# Tuning a minibinder against a ferredoxin-type protein

A proline on one of the target's strands offers its ring as a resting place for a binder helix, with methionines and leucines lining the surface nearby. The target is a bacterial 2Fe-2S ferredoxin-type domain-containing protein, and its partner is a 94-residue minibinder. Every structure and change in binding here is computed, not measured.

Target sequence: MNLTLRVNGRTIEADVDPEMMLVDVLRDHAGLTGPRVTCGVGLCGTCTVLLDEQPVSACILMAPLAQGKDITTIEGVPEDDRVVACFDRHHAFQCGFCIPGMVLTGRAMVAEGHAGDREQIREGLGGNLCRCGCYLKIIDAIEEAAQ

Starting binder: RRRGEGEIAKEQAEAIGDSPREFYLFLRRGLLLLAEYMRSQPNPSRFRLVSMLKRILPAYSQEEIEELADEILALDRSDIASWATKHARKAFAR

The two are predicted to dock like this:
């Protein structure tokens, strides 16, 4: 099928199988490597992107379902983004592998009012795994960004 | 539902083919993938699940989406396929 996606303010067109996953279109047809396929089953959240500022696991979402929405990958987040600044201030990164997904999820939680307390933040981060021990610092950063 | 929501459903149907059966099967596959993957998570995020359900079922209200999310989180894994069939039929009938 001919697929038209709006990604980071740019339009991409690709001829893809209707069942192709969004993460594979973004990586293979748009050259965007911020979204990653680590687990491939929606467990780790490294494939996280935003559709109209709402987080999705792009490795288990069929690409046609993203048409008509604004897709944001980590490459499209401005350098002066408040969540990014708070991650930096709290040193909420070690391995760096989980950070793109965590930043995007954090942006969505702040925008939707899903960051009113630390338990709410933990619940919203359930789709993102942190293996390097930055998890508490990530929660601190999102909590500050929501103030 | 013929506003922005109708345009999304129309785009999905055009992308897959105009056959009602092909669109139903695509919708069922979307629901099945989501339910199976979310039920395989040790700590699934309801926030994430709601976001993804809205993409599959753009014509559903927020309340309806939240009810479906709670159903998925409570499903026995053996019931996922029948759940996906049931809800794909309901969504297609709208």
């Amino acid at each position: 099928m001919n697929l038209t996606l709006r990604v980071n303010g740019r339009t991409i067109e690709a001829d893809v199988d209707p069942e192709m996953m969004l993460v594979d279109v973004l990586r293979d047809h748009a050259g965007l490597t911020g979204p990653r396929v680590t687990c491939g089953v929606g467990l780790c959240g490294t494939c996280t992107v935003l559709l109209d500022e709402q987080p999705v696991s792009a490795c288990i979402l069929m690409a046609p379902l993203a048409q008509g929405k604004d897709i944001t990958t980590i490459e499209g987040v401005p350098e002066d983004d408040r969540v990014v600044a708070c991650f930096d201030r709290h040193h909420a990164f070690q391995c760096g592998f989980c950070i793109p997904g965590m930043v995007l999820t954090g942006r969505a939680m702040v925008a939707e009012g899903h960051a009113g307390d630390r338990e709410q933040i933990r619940e919203g981060l359930g789709g993102n795994l942190c293996r390097c021990g930055c998890y508490l610092k990530i929660i601190d950063a999102i909590e500050e960004a929501a103030q | 539902r013929r506003r922005g929501e109708g345009e999304i459903a129309k785009e999905q149907a055009e992308a897959i083919g105009d056959s009602p059966r092909e669109f139903y099967l695509f919708l069922r596959r979307g629901l099945l993938l989501l339910a199976e993957y979310m039920r395989s998570q040790p700590n699934p995020s309801r926030f994430r699940l709601v976001s993804m359900l809205k993409r599959i079922l753009p014509a559903y209200s927020q309340e309806e989406i939240e009810e479906l999310a709670d159903e998925i989180l409570a499903l026995d894994r053996s019931d996922i396929a029948s759940w996906a069939t049931k809800h794909a039929r309901k969504a297609f009938a709208r």

Each mutant is made from the working design, the best so far, and compared with it.

## 1. Asparagine in place of Phe47

The binder's Phe47, on helix 3, nestles among the target's Pro55, Ala108, Met109, Glu112, His114 and Gly124, while its backbone hydrogen-bonds to Glu123. What would you expect asparagine to do to binding?

It is predicted to weaken it greatly, and the mutant has no reliable placement on the target. A small polar amide probably cannot fill the ring's pocket.

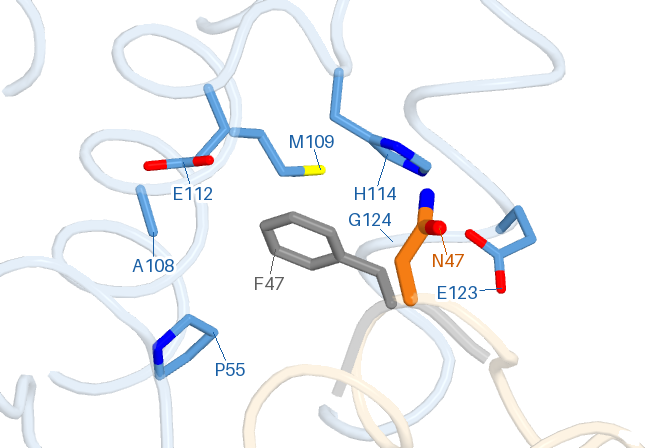
Asparagine (orange) in place of Phe47 (gray), laid onto the earlier pose, with target residues including Pro55, Met109 and His114 in blue. Each close-up shows one of several predicted models, with close polar atoms joined by dashes; the text counts only contacts that most of the models share.

## 2. Phenylalanine in place of Ala15

Ala15, on the binder's helix 1, only grazes the target's Met1 and Gln67. Is phenylalanine an improvement?

No, the prediction is a large step backward. The binding arrangement becomes uncertain, perhaps because a bulky, rigid ring cannot fit at this edge.

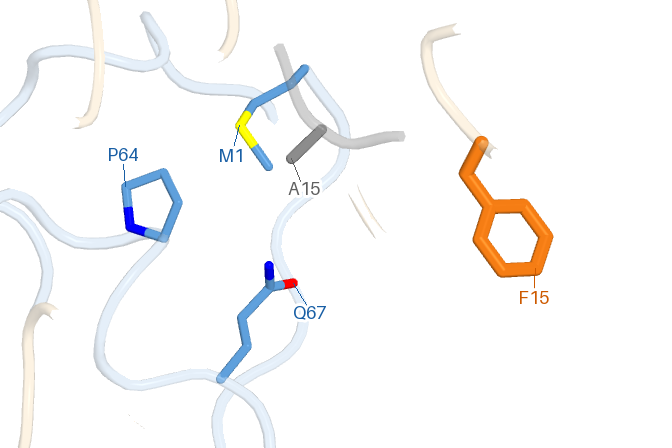
Phenylalanine in place of Ala15, laid onto the earlier pose, with the target's Met1, Pro64 and Gln67.

## 3. Asparagine in place of Ser51

The binder's Ser51, on helix 3, rests against the target's Pro55. Is an asparagine mutant likely to gain or lose affinity?

It is expected to lose affinity. Its contacts cannot be read with confidence, but the space beside the proline may be too tight for the larger amide.

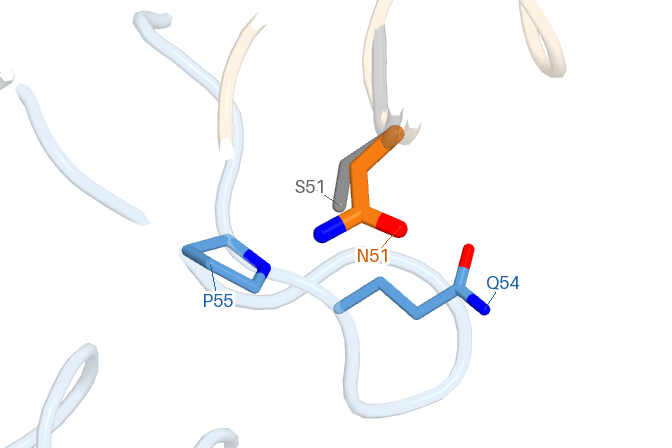
Asparagine in place of Ser51, with the target's Gln54 and Pro55.

## 4. Isoleucine in place of Phe47

Suppose isoleucine replaces the binder's Phe47 between the target's Pro55, Met109 and His114. Is binding predicted to drop?

Yes, it is predicted to drop sharply, and no convincing complex emerges. Being nonpolar seems insufficient here: a short, branched side chain probably lacks the ring's reach and flat face.

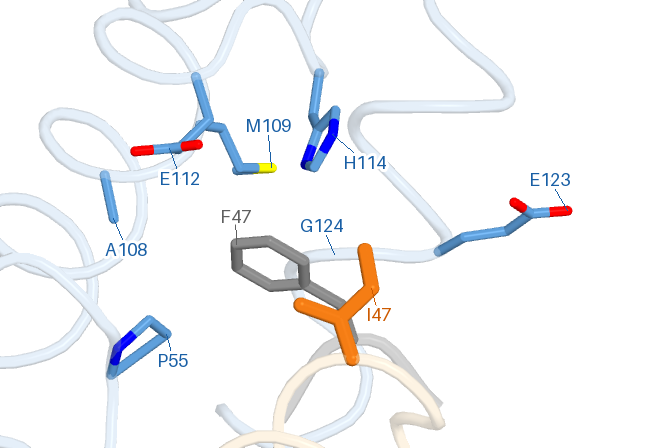
Isoleucine in place of Phe47, with the target's Pro55, Met109, His114 and Gly124.

## 5. Glutamine in place of Arg29

Arg29, on the binder's helix 2, lies against the target's Met62 and forms a salt bridge with Glu19. How would glutamine affect affinity?

Computed affinity decreases, and the binder's position is left in doubt. Glutamine is shorter and neutral, so losing the charge pair is the likely cost.

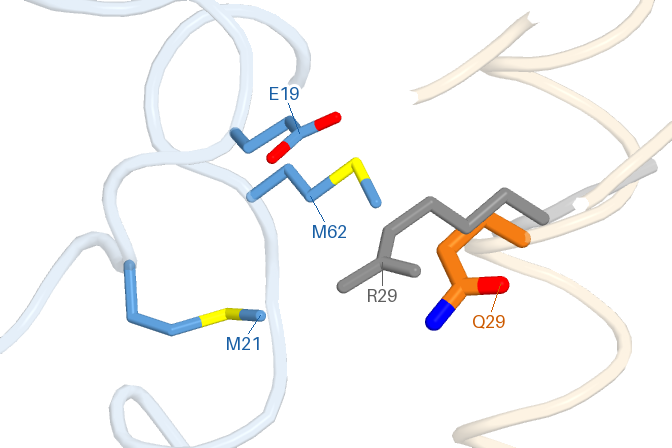
Glutamine in place of Arg29, with the target's Glu19, Met21 and Met62.

## 6. Tryptophan in place of Arg55

The binder's Arg55, on helix 3, touches the target's Leu51, hydrogen-bonds to the Leu65 backbone and lies against Lys69, another positive charge. Is a tryptophan mutant predicted to bind more strongly?

No, it is predicted to bind more weakly, with no dependable pose. Tryptophan removes the like charge, but its double ring may be too large for the space.

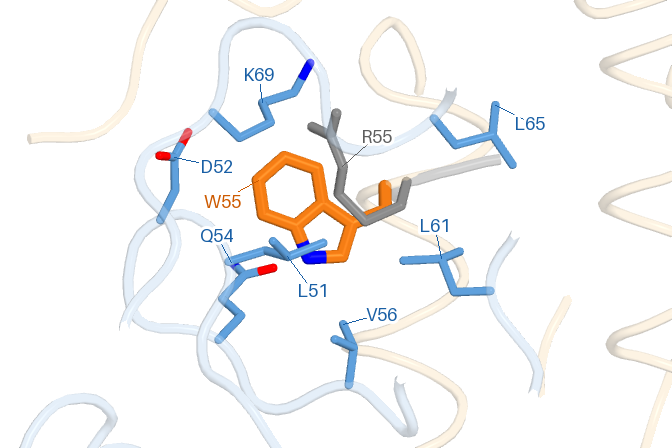
Tryptophan in place of Arg55, with the target's Leu51, Leu65 and Lys69.

## 7. Methionine in place of Phe47

The binder's Phe47 fills the pocket lined by the target's Pro55, Met109 and His114. What would you expect from methionine there?

Binding is predicted to weaken, though less severely than with asparagine or isoleucine. The pose is again uncertain. A long, flexible, nonpolar chain may reproduce part of the ring's packing.

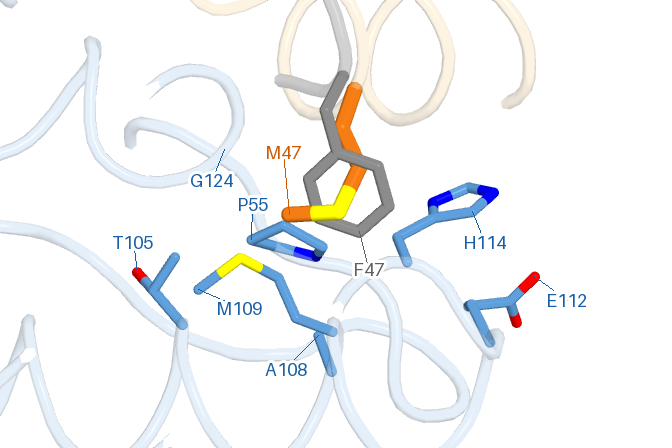
Methionine in place of Phe47, with the target's Pro55, Thr105, Met109 and His114.

## 8. Leucine in place of Ala15

The binder's Ala15 just brushes the target's Met1 and Gln67. Does leucine improve on the working design?

No, predicted binding is on par, so alanine stays. Leucine leans on Gln67 and hydrogen-bonds to it through its own backbone, without evident benefit. This edge may accommodate leucine because it is smaller and more adaptable than phenylalanine.

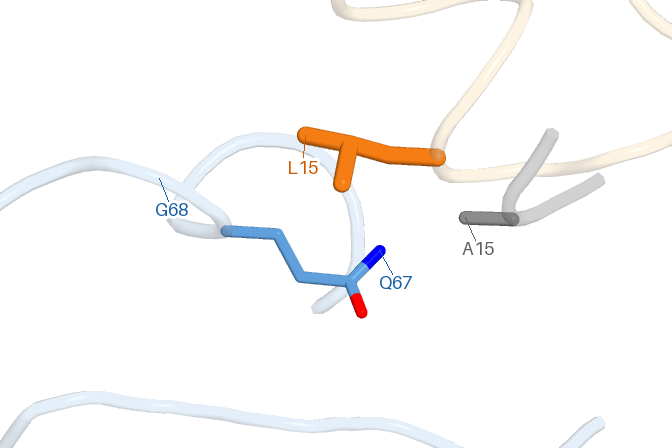
Leucine in place of Ala15, with the old binder laid onto the new pose beside the target's Gln67 and Gly68.

## 9. Isoleucine in place of Gly30

Gly30, on the binder's helix 2, makes only glancing contact with the target's Met62. Is isoleucine likely to gain or lose affinity?

A large loss is predicted, and the binder finds no trustworthy seat. Glycine's light contact need not mean spare room: the helix probably passes too close to the target for a branched side chain.

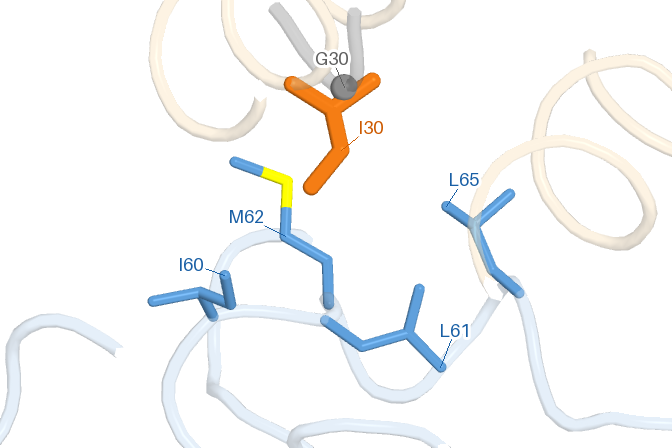
Isoleucine in place of Gly30, with the target's Ile60, Leu61, Met62 and Leu65.

## 10. Isoleucine in place of Phe26

The binder's Phe26, on helix 2, covers the target's Met62, Pro64 and Leu65. If isoleucine is introduced, is binding predicted to drop?

No, it is predicted to rise substantially, and this mutant becomes the working design. Ile26 keeps Pro64 and Leu65 and trades Met62 for the target's Pro18.

Elsewhere, the binder's Leu33 picks up Met62, its Ser51 hydrogen-bonds to the target's Pro55 backbone, and its Arg55 reaches the target's Val56. Its Ser45 and Arg46 lose hydrogen bonds to the target's Glu123, and its Phe47 leaves the target's Ala108. These scattered shifts suggest that the smaller side chain lets the whole binder settle more comfortably.

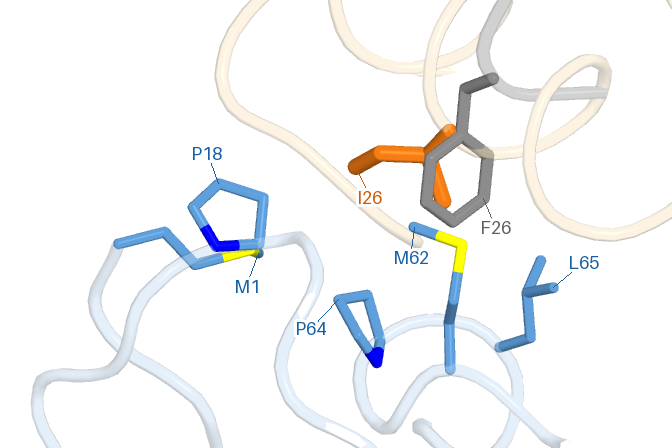
Isoleucine in place of Phe26, with the target's Pro18, Met62, Pro64 and Leu65.

## 11. Valine in place of Arg55

The binder's Arg55 now lies on the target's Leu51, Gln54 and Val56, with its backbone hydrogen-bonded to Lys69. What effect would valine have on affinity?

Computed affinity increases, and the mutation joins Ile26 in the working design. Valine keeps those neighbours, meeting Lys69 through packing instead, while the binder's Ser51 loses its hydrogen bond to the target's Pro55. Valine probably relieves repulsion from the lysine without bringing tryptophan's bulk.

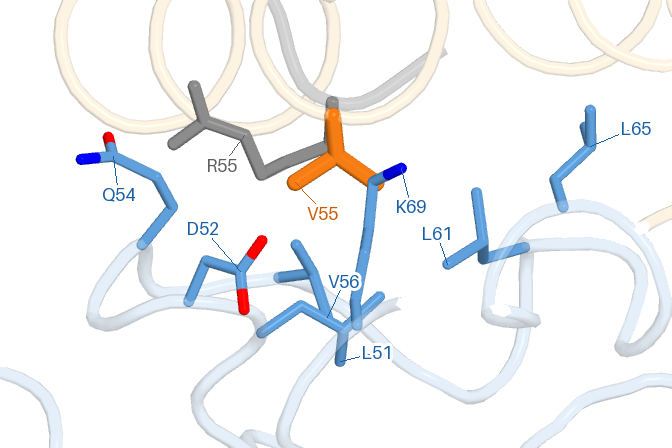
Valine in place of Arg55, with the target's Leu51, Gln54, Val56 and Lys69.

## 12. Valine in place of Gln41

Gln41, in a binder loop, touches the target's Leu43 and hydrogen-bonds to the Gly42 backbone. Is a valine mutant predicted to bind more strongly?

No, modelled binding is weaker. Valine still meets Leu43, but its side chain cannot hydrogen-bond, which is the likely cost. The binder's Ser45 and Arg46 regain their bonds to the target's Glu123, and its Leu33 moves from the target's Met62 to Met21, apparently without compensating.

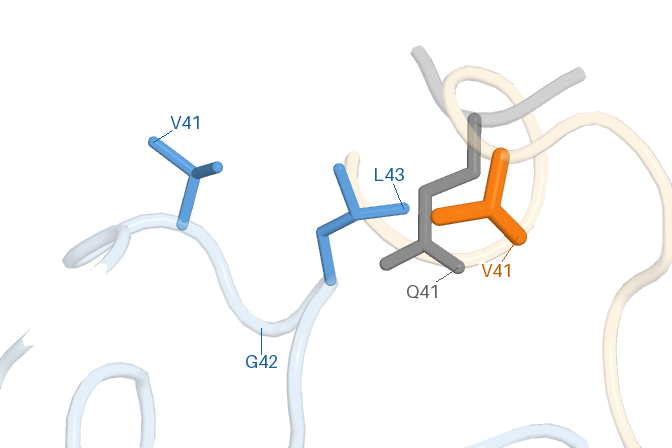
Valine in place of the binder's Gln41, with the target's Val41, Gly42 and Leu43.

## 13. Methionine in place of Gly17

Gly17, in another binder loop, scarcely reaches the target's Met1. What, if anything, would you expect methionine to do?

Predicted binding hardly changes, so glycine stays. Methionine merely skims the target's Pro64. The binder's Ile16 shifts its packing from Pro64 to the target's Gln67, with which the binder's Ala15 loses contact. The position seems too peripheral to add much.

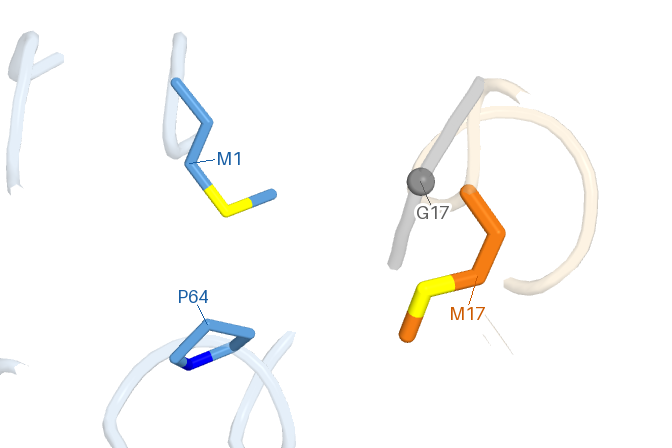
Methionine in place of Gly17, with the target's Met1 and Pro64.

## 14. Leucine in place of Ile26

The binder's Ile26 sits on the target's Pro64 and Leu65. Is leucine an improvement?

No, the two are level in predicted binding, and isoleucine stays. Leucine keeps both contacts and adds the target's Met62, while the binder's Ile16 leaves Pro64. Either aliphatic shape seems to suit this patch better than phenylalanine.

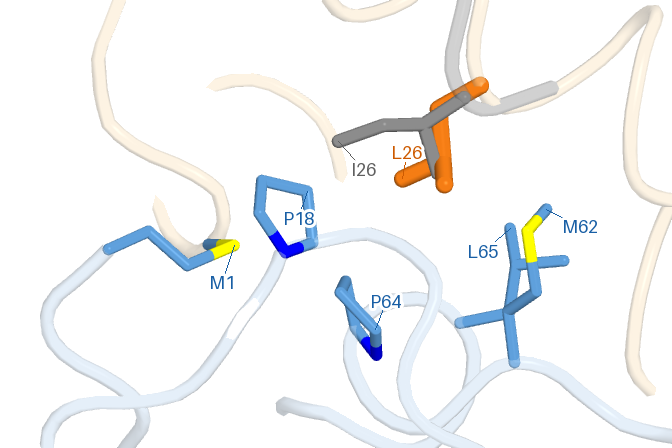
Leucine in place of Ile26, with the target's Met62, Pro64 and Leu65.

## 15. Tryptophan in place of Tyr37

Tyr37, on the binder's helix 2, presses against the target's Val41 and Ile60. Is tryptophan likely to gain or lose affinity?

It is expected to lose affinity. Tryptophan keeps Ile60 but leaves Val41 for the target's Gly42, hydrogen-bonding to its backbone. The binder's Gln41 loses its hold on Gly42 and Leu43, so the larger ring may be displacing a useful neighbour. Farther off, the binder loses some packing on the target's Gln67 and gains contacts with Met62 and Glu123.

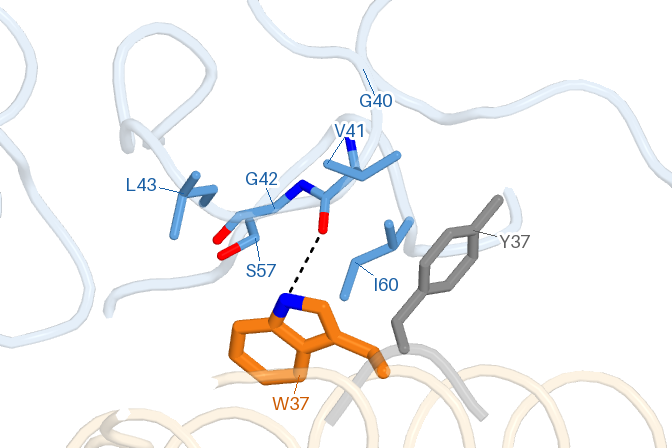
Tryptophan in place of Tyr37, with the target's Val41, Gly42, Leu43 and Ile60.

## What this target wants

The best design carries isoleucine in place of Phe26 and valine in place of Arg55, and is predicted to bind far better than the start, with a confidently modelled interface.

Final binder: RRRGEGEIAKEQAEAIGDSPREFYLILRRGLLLLAEYMRSQPNPSRFRLVSMLKVILPAYSQEEIEELADEILALDRSDIASWATKHARKAFAR

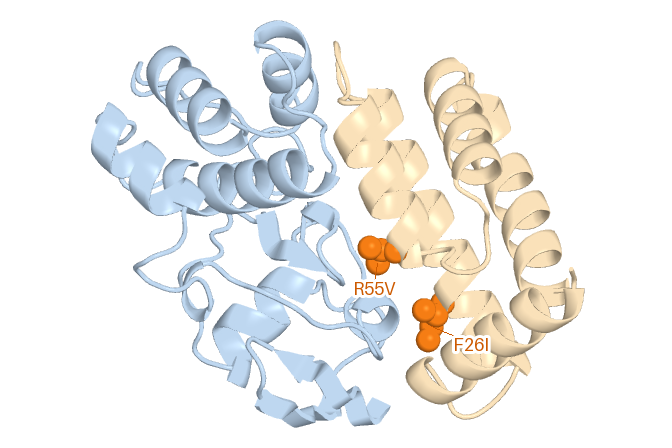
The final complex, with the target pale blue, the binder pale orange and the binder's Ile26 and Val55 as orange spheres.

On the binder's helix 3, the predictions favor phenylalanine at 47, in the pocket beside the target's Pro55, a small serine at 51, and a compact, uncharged side chain at 55. The binder's Arg48 hydrogen-bonds to the target's Thr48, Ser57, Thr105 and Asn128, and its Met52 covers the target's Val56, Ile60 and Leu61. Both look central, though no mutant tests them.

Along helix 2 and the following loop, the predictions favor isoleucine or leucine at 26, arginine at 29 to pair with the target's Glu19, glycine at 30, tyrosine at 37 and a hydrogen-bonding glutamine at 41. They argue against giving up the ring at 47, adding bulk at 30 or 51, and placing phenylalanine at 15 or tryptophan at 37 or 55. At the rim, leucine at 15 and methionine at 17 bring no predicted gain.